Single edits to a minibinder against an archaeal DUF5678 protein

The binder covers a surface built from helices, strands and loops, where aromatic and aliphatic side chains lie among asparagines and acidic residues. This surface belongs to the target, a DUF5678 domain-containing protein from a Candidatus Pacearchaeota archaeon.

Target sequence: MSSQNLQLSNEISEFEEDSKWFYENVSLLRKKNFIGKFVAIKNKEVIASGVDFNMVVKEVESKGRNPAYIVIEYVYPEGTIILF

Starting binder sequence: DEEGLGGVSEEDFEEIMSTLALMMRILRERYDLTKNLTIAQVFDEKMEEFAERARKEVRSGKFKGVPPSVAAHRLFKAFKREIKEEIERRLSQ

Here is the predicted structure of the unmutated complex.
């Protein structure tokens, strides 16, 4: 396995862990004043947030990170029914 | 009053669609990491088609009073589900 492929595998694994962390910790995020915002999460930390998705993406990019590897999710208010 | 746009101003309509496009491009870039030609073909076939359906959904009034980034996110979750299902279908053949 090339060094590049090993690094990509790690990035995917970290993304999946951060996605799981987000959903397991949404209540904590609501208490930290993230309700109604998108949050960008890496290594189980919020590295960017805001009400405007485009601005969150730009903030992630400004930190030298590729948004494709970063969990960016919307923090809905408590009791929100997911419509799909 | 933007009645032809389902109760959404022209400015907000453009913001919804541009934000959705950004979300779809980010998802494609994530899948491009797999270097799988079948997955790339699914995106080539579905992105523009979904964007047109999304425009119709907004014009139908479904997102009246919804902030543009939130409306785009709801549309994007539908896109994400459709893409995942189609990829799974083709890769299972």
């Amino acid at each position: 396995m090339s060094s590049q492929n090993l690094q990509l595998s790690n990035e995917i694994s970290e993304f999946e862990e951060d996605s799981k962390w987000f959903y397991e910790n949404v209540s904590l995020l609501r208490k930290k004043n993230f309700i109604g915002k998108f949050v960008a999460i890496k290594n189980k930390e919020v590295i960017a947030s805001g009400v405007d998705f485009n601005m969150v993406v730009k903030e992630v990019e400004s930190k030298g990170r590729n948004p494709a590897y970063i969990v960016i999710e919307y923090v809905y208010p408590e009791g929100t029914i997911i419509l799909f | 009053d933007e009645e032809g746009l389902g109760g959404v101003s022209e400015e907000d309509f453009e913001e919804i669609m541009s934000t959705l496009a950004l979300m779809m491009r980010i998802l494609r870039e994530r899948y491009d990491l797999t270097k799988n030609l079948t997955i790339a073909q699914v995106f080539d076939e579905k992105m523009e088609e979904f964007a047109e359906r999304a425009r119709k959904e907004v014009r139908s009034g479904k997102f009246k009073g919804v902030p543009p980034s939130v409306a785009a996110h709801r549309l994007f979750k539908a896109f994400k589900r459709e893409i995942k299902e189609e990829i799974e279908r083709r890769l299972s053949q």

The binder has 93 residues and meets the target with its first and third helices. All structures here are computed, and each verdict on binding comes from a prediction about the interface, not from a measurement. Each trial makes one edit to the running best, which at first is the starting design.

Trial 1. The edit is Ile26→Val in the binder's first helix, where isoleucine rests against target Phe53, Val57 and Pro67. Predicted affinity falls sharply, and Ile26 stays. The variant cannot be placed on the target with confidence, so its contacts are unknown. Valine is one carbon smaller and probably reaches too little of this hydrophobic patch.

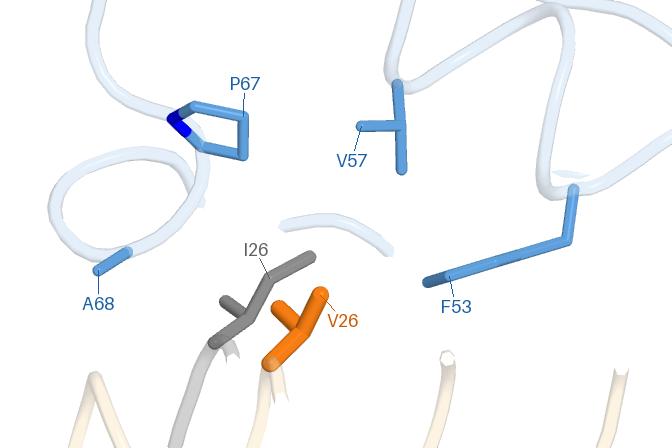
Binder Ile26→Val beside target Phe53, Val57, Pro67 and Ala68, with the old side chain gray, the new one orange and target residues blue. Here and below, any dashes link polar atoms that lie close in one sampled model; the text counts only contacts that most of the models share.

Trial 2. Thr34→Tyr changes a first-helix residue that has no lasting contact with the target. The variant ranks far better and becomes the running best. Tyr34 lies against target Ile12; elsewhere, binder Arg30 gains a hydrogen bond to the backbone of target Pro67, and binder Lys77 leaves target Phe84. Reaching Ile12 plausibly helps, as may removing a β-branched threonine from a helix.

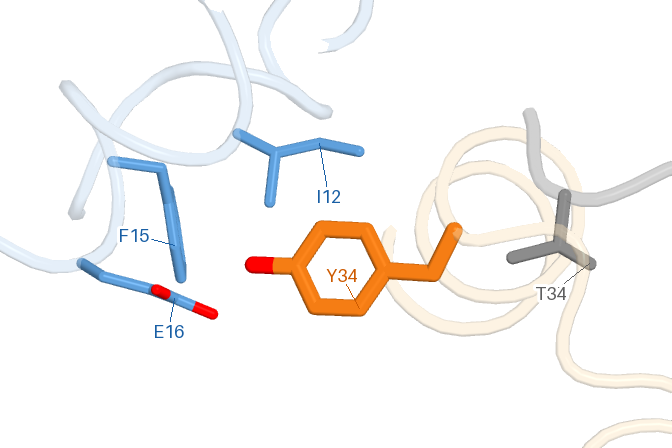
Binder Thr34→Tyr with target Ile12, Phe15 and Glu16.

Trial 3. Leu22→Ser replaces a first-helix leucine that touches target Phe53, Asn54 and Val57. The edit is predicted to weaken binding and is dropped. Ser22 hydrogen-bonds to Asn54 but gives up the packing. Binder Thr19 loses its own bond to Asn54, and binder Glu29 parts from target Asn66 and Ala68. A small polar group seems a poor trade for hydrophobic cover over Phe53.

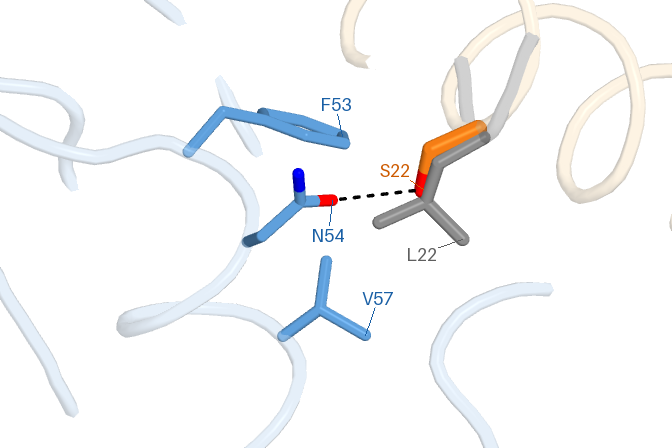
Binder Leu22→Ser with target Phe53, Asn54 and Val57.

Trial 4. In the third helix, Ser69→Leu alters a serine that sits against target Phe38 and hydrogen-bonds to the backbone of target Phe53. This ranks far worse, so serine is retained. No reliable bound arrangement emerges. Leucine cannot make the side-chain hydrogen bond and may be too bulky so near the target backbone, but the trial does not separate these explanations.

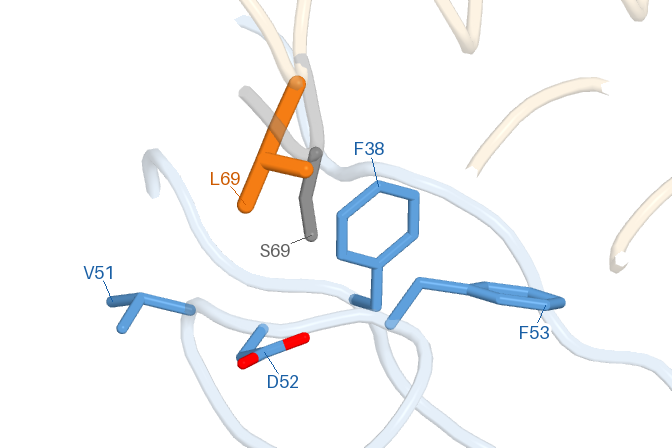
Binder Ser69→Leu with target Phe38, Val51, Asp52 and Phe53.

Trial 5. Tyr34→Leu puts an aliphatic side chain where tyrosine meets target Ile12. Predicted affinity falls, and the running best keeps Tyr34. Leucine still touches Ile12, and binder Lys77 regains target Phe84. Contact with Ile12 is therefore not the whole story; a polar tip may suit this site, which lies near target Glu16.

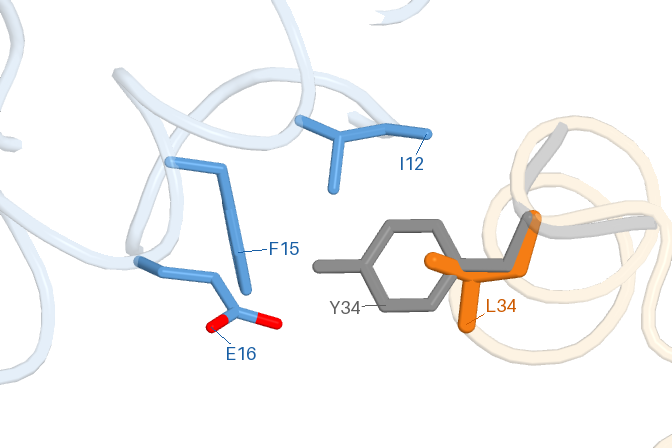
Binder Tyr34→Leu with target Ile12, Phe15 and Glu16.

Trial 6. Tyr34→Asn exchanges the same ring on target Ile12 for a small amide. The ranking is essentially unchanged, and Tyr34 carries forward. Asparagine also reaches Ile12, while binder Arg30 loses its bond to the backbone of target Pro67. An aromatic ring appears unnecessary. Tyrosine and asparagine both combine Ile12 contact with a polar group, which may be what sets them apart from threonine and leucine.

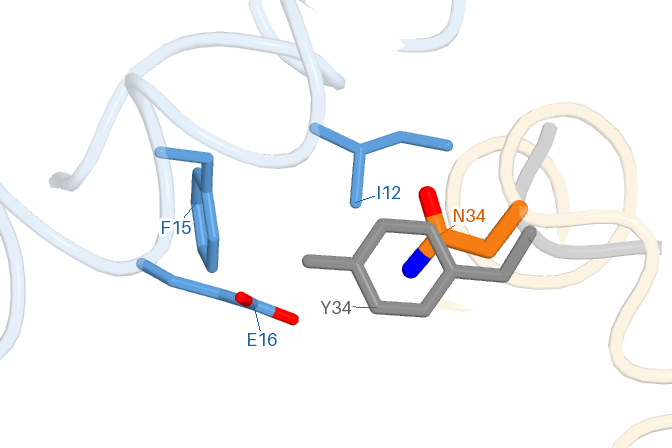
Binder Tyr34→Asn with target Ile12, Phe15 and Glu16.

Trial 7. Glu29→Tyr edits a first-helix glutamate that hydrogen-bonds to target Asn66 and leans on target Ala68. The change is expected to reduce affinity and is not kept. Tyrosine only grazes Ala68, and the Asn66 bond disappears, as does the bond from binder Arg30 to target Pro67. Binder Lys77 gains contact with target Phe84, and binder Lys80 forms a salt bridge with target Glu73. The ring's bulk or the lost negative charge may outweigh those gains.

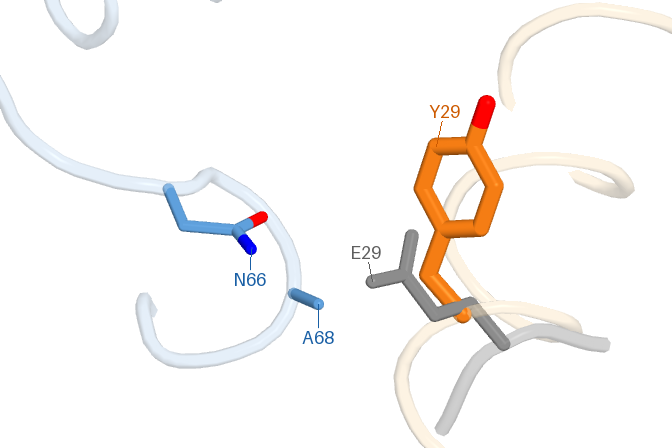
Binder Glu29→Tyr with target Asn66 and Ala68.

Trial 8. Ile26→Val is now made with Tyr34 present, the isoleucine again touching target Phe53, Val57 and Pro67. The variant ranks far worse and is set aside. Valine holds on to Pro67 alone. Its separation from Phe53 and Val57 supports the inference that this position needs enough length to span the patch.

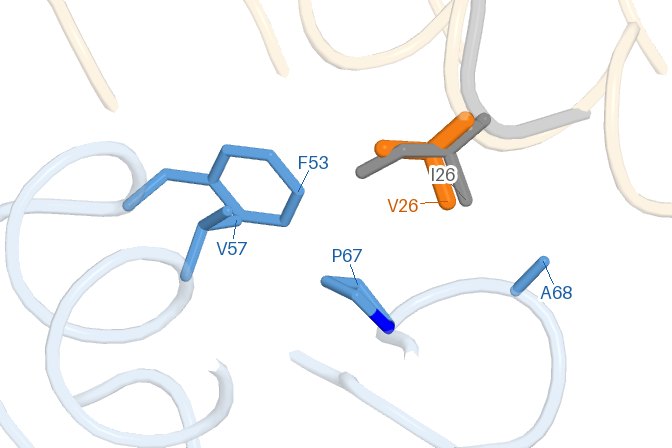
Binder Ile26→Val with target Phe53, Val57, Pro67 and Ala68.

Trial 9. His73→Ser changes a third-helix histidine that lies among target Phe38, Tyr74 and Tyr76 and hydrogen-bonds to Tyr76. Predicted affinity falls steeply, so His73 remains. Serine keeps only the Phe38 contact. The imidazole probably suits this aromatic cluster because it offers both a flat face for packing and a nitrogen within reach of Tyr76.

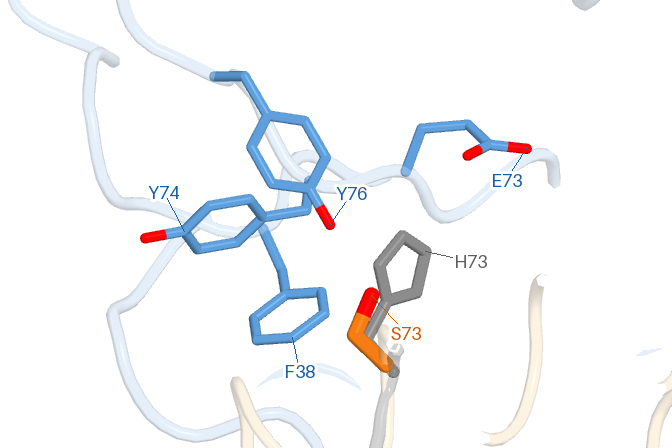
Binder His73→Ser with target Phe38, Glu73, Tyr74 and Tyr76.

Trial 10. Leu33→Phe enlarges a first-helix residue in contact with target Tyr69. It ranks worse, leaving the running best as it is. Phenylalanine touches target Ile12 and Ala68 as well as Tyr69, but binder His73 loses its packing against target Tyr74 and Tyr76. The ring may shift the binder's seating, so that a local gain costs contact on the other helix.

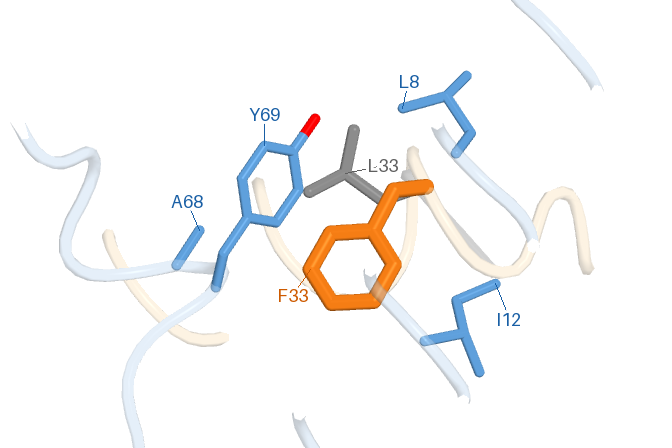
Binder Leu33→Phe with target Leu8, Ile12, Ala68 and Tyr69.

Trial 11. Met23→Leu replaces a first-helix methionine lying against target Phe38 and Phe53. Predicted affinity holds about level, and Met23 stays. Leucine retains only Phe53. Binder Ile26 trades target Val57 for Ala68, and binder Leu33 picks up target Ile12, while binder Leu22 leaves target Asn54 and binder Arg30 loses its bond to target Pro67. These rearrangements seem to cancel out.

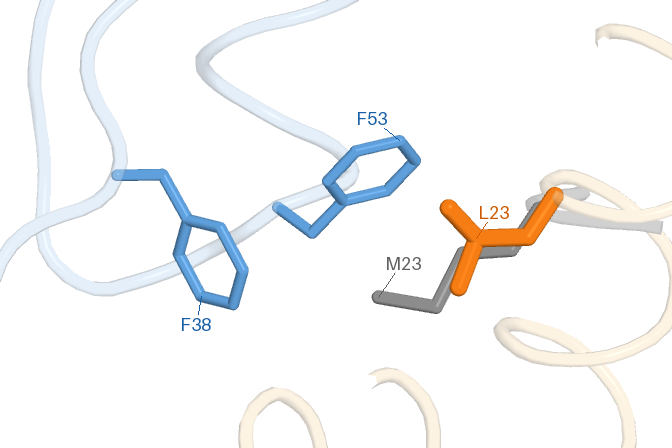
Binder Met23→Leu with target Phe38 and Phe53.

Trial 12. Glu29→Asp shortens the acid that bonds to target Asn66 and rests on target Ala68. The two designs rank about equally, and Glu29 is kept. Aspartate makes only glancing contact with Ala68 and no bond to Asn66, so that bond looks dispensable. Tyrosine's poorer result here is more likely a matter of charge or size.

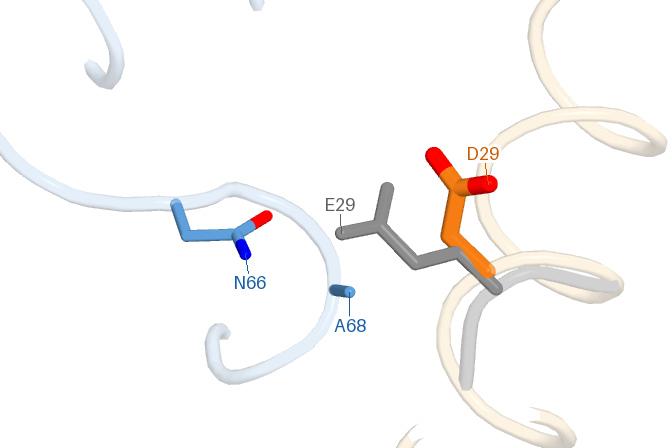
Binder Glu29→Asp with target Asn66 and Ala68.

Trial 13. Leu22→Phe places a ring where leucine meets target Phe53, Asn54 and Val57. No clear change in binding is predicted, and Leu22 remains. Phenylalanine covers Phe53 and Val57, while binder Ile26 leaves both for target Ala68 and binder Met23 leaves target Phe38. Binder Leu33 reaches target Ile12, and binder Ser69 adds a hydrogen bond to target Asp52. Taken with the serine result, this suggests that position 22 needs hydrophobic bulk more than a particular shape.

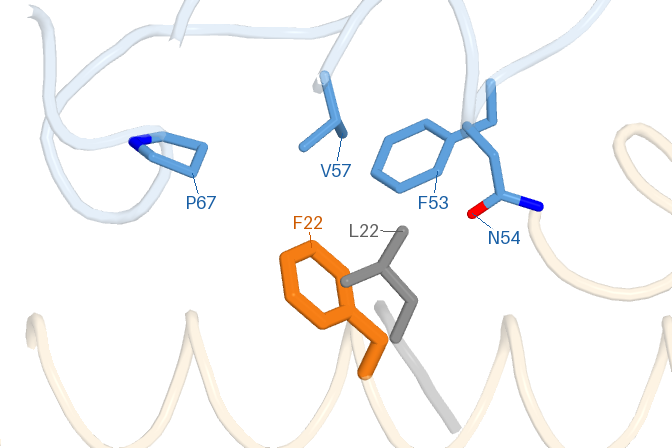
Binder Leu22→Phe with target Phe53, Asn54, Val57 and Pro67.

Trial 14. Glu15→Gln neutralizes a first-helix glutamate close to target Asp52, which is also negative. Predicted affinity hardly moves, and the edit is not carried forward. Glutamine brushes target Asp52 and Asn54. The original repulsion may be mild, perhaps because water screens the charges.

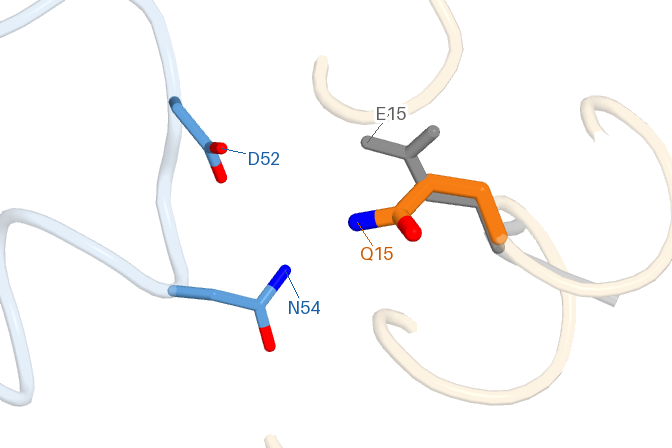
Binder Glu15→Gln with target Asp52 and Asn54.

Trial 15. Ile26→Leu moves the branch point of the side chain on target Phe53, Val57 and Pro67. The edit is predicted to strengthen binding, and this variant becomes the running best. Leucine keeps Phe53 and Pro67 and exchanges Val57 for target Ala68. Binder Lys80 gains a salt bridge with target Glu73, although binder Leu22 leaves target Asn54 and binder Arg30 loses its bonds to the backbone of Pro67 and Ala68. Leucine preserves the bulk that valine lacks, and its shape may fit the patch, or the helix, better than isoleucine's.

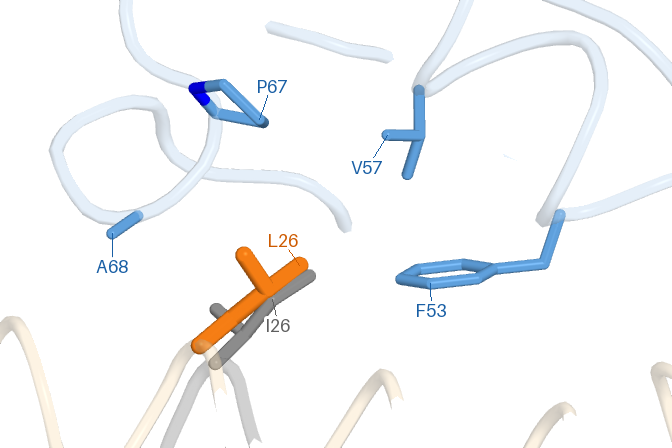
Binder Ile26→Leu with target Phe53, Val57, Pro67 and Ala68.

Trial 16. Leu33→Gly removes a side chain that now touches target Leu8, Ile12 and Tyr69. The design ranks worse, and Leu33 is retained. Glycine scarcely meets Tyr69, though binder Arg30 settles against target Ala68 and bonds to its backbone again. Lost hydrophobic packing and a more flexible helix are both plausible causes. Since phenylalanine also ranks worse, an intermediate size seems to fit here.

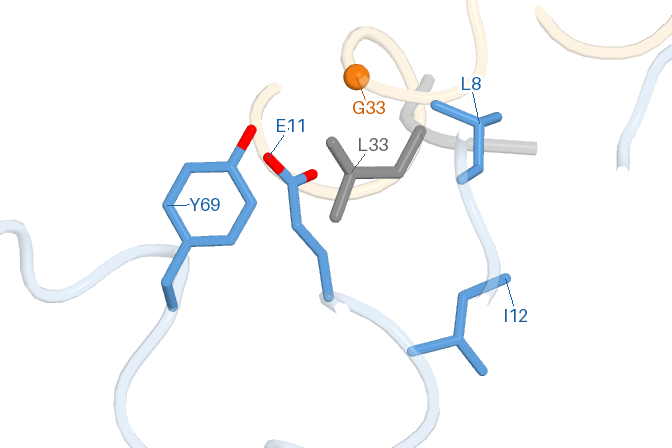
Binder Leu33→Gly with target Leu8, Glu11, Ile12 and Tyr69.

Trial 17. Asp1→Asn alters the binder's N-terminal loop at a residue with no persistent target contact. Predicted affinity is about the same, so Asp1 stays. Asparagine finds no steady partner either, and the position is probably too distant for its charge to matter.

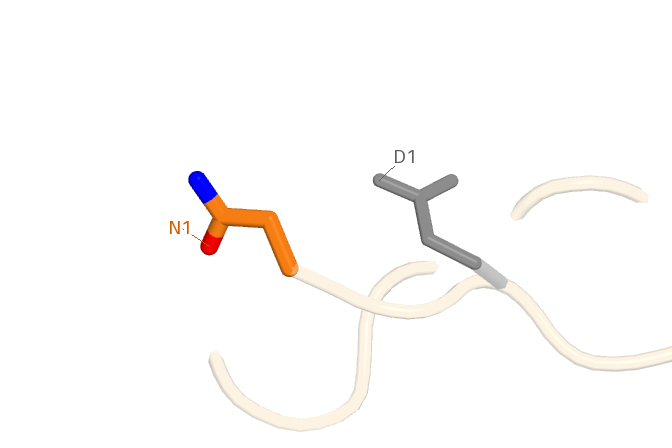
Binder Asp1→Asn, with the old binder overlaid on the new pose and no target residue near enough to draw.

Trial 18. Arg30→Glu reverses the charge of a first-helix residue lying against target Phe15. The edit is expected to reduce affinity greatly, and Arg30 is kept. Glutamate still touches Phe15, so the contacts alone do not explain the result. Arginine may form a cation–π interaction with the ring, and a negative charge may be unwelcome near a target helix that carries Glu11 and Glu16.

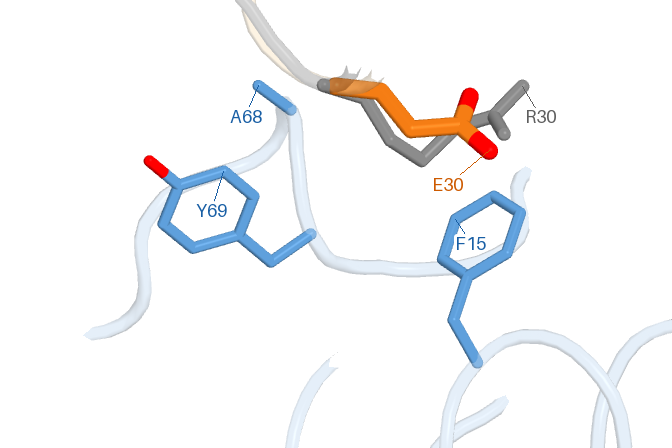
Binder Arg30→Glu with target Phe15, Ala68 and Tyr69.

The best design overall is the one from trial 15, which carries Thr34→Tyr and Ile26→Leu. It ranks far better than the start, and its interface is predicted with confidence.

Final binder sequence: DEEGLGGVSEEDFEEIMSTLALMMRLLRERYDLYKNLTIAQVFDEKMEEFAERARKEVRSGKFKGVPPSVAAHRLFKAFKREIKEEIERRLSQ

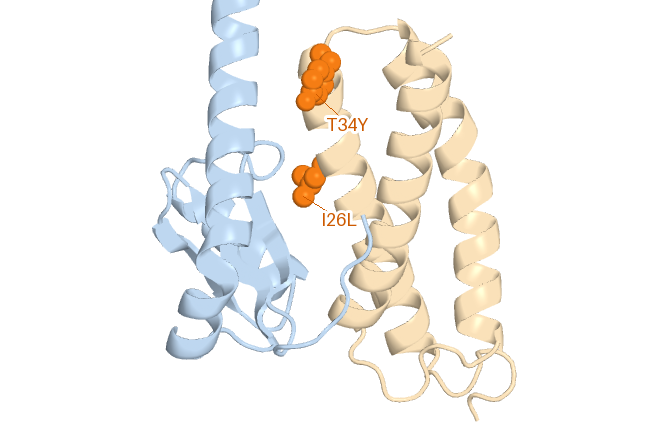
The whole final complex, with the target pale blue, the binder pale orange and the changed side chains, Leu26 and Tyr34, as orange spheres.

The predictions favor a binder whose first helix lays hydrophobic side chains over target Phe53 and Pro67. Leucine is the best residue tried at binder position 26, while position 22 accepts leucine or phenylalanine and position 23 methionine or leucine. Further along, they favor binder Arg30 against target Phe15, binder Leu33 among target Leu8, Ile12 and Tyr69, and tyrosine or asparagine at position 34 to reach target Ile12. On the third helix, the preferred residues are the small Ser69, bonded to the backbone of target Phe53, and His73, set among target Phe38, Tyr74 and Tyr76. Either acid serves at binder position 29, and neutralizing position 1 or 15 makes little predicted difference.

The binder edits most strongly disfavored are valine at 26, glutamate at 30, leucine at 69 and serine at 73. Serine at 22, tyrosine at 29, glycine or phenylalanine at 33 and leucine at 34 carry smaller but clear predicted costs. Added contact at one position does not ensure higher predicted affinity, so each side chain is best judged by how both helices sit on the target.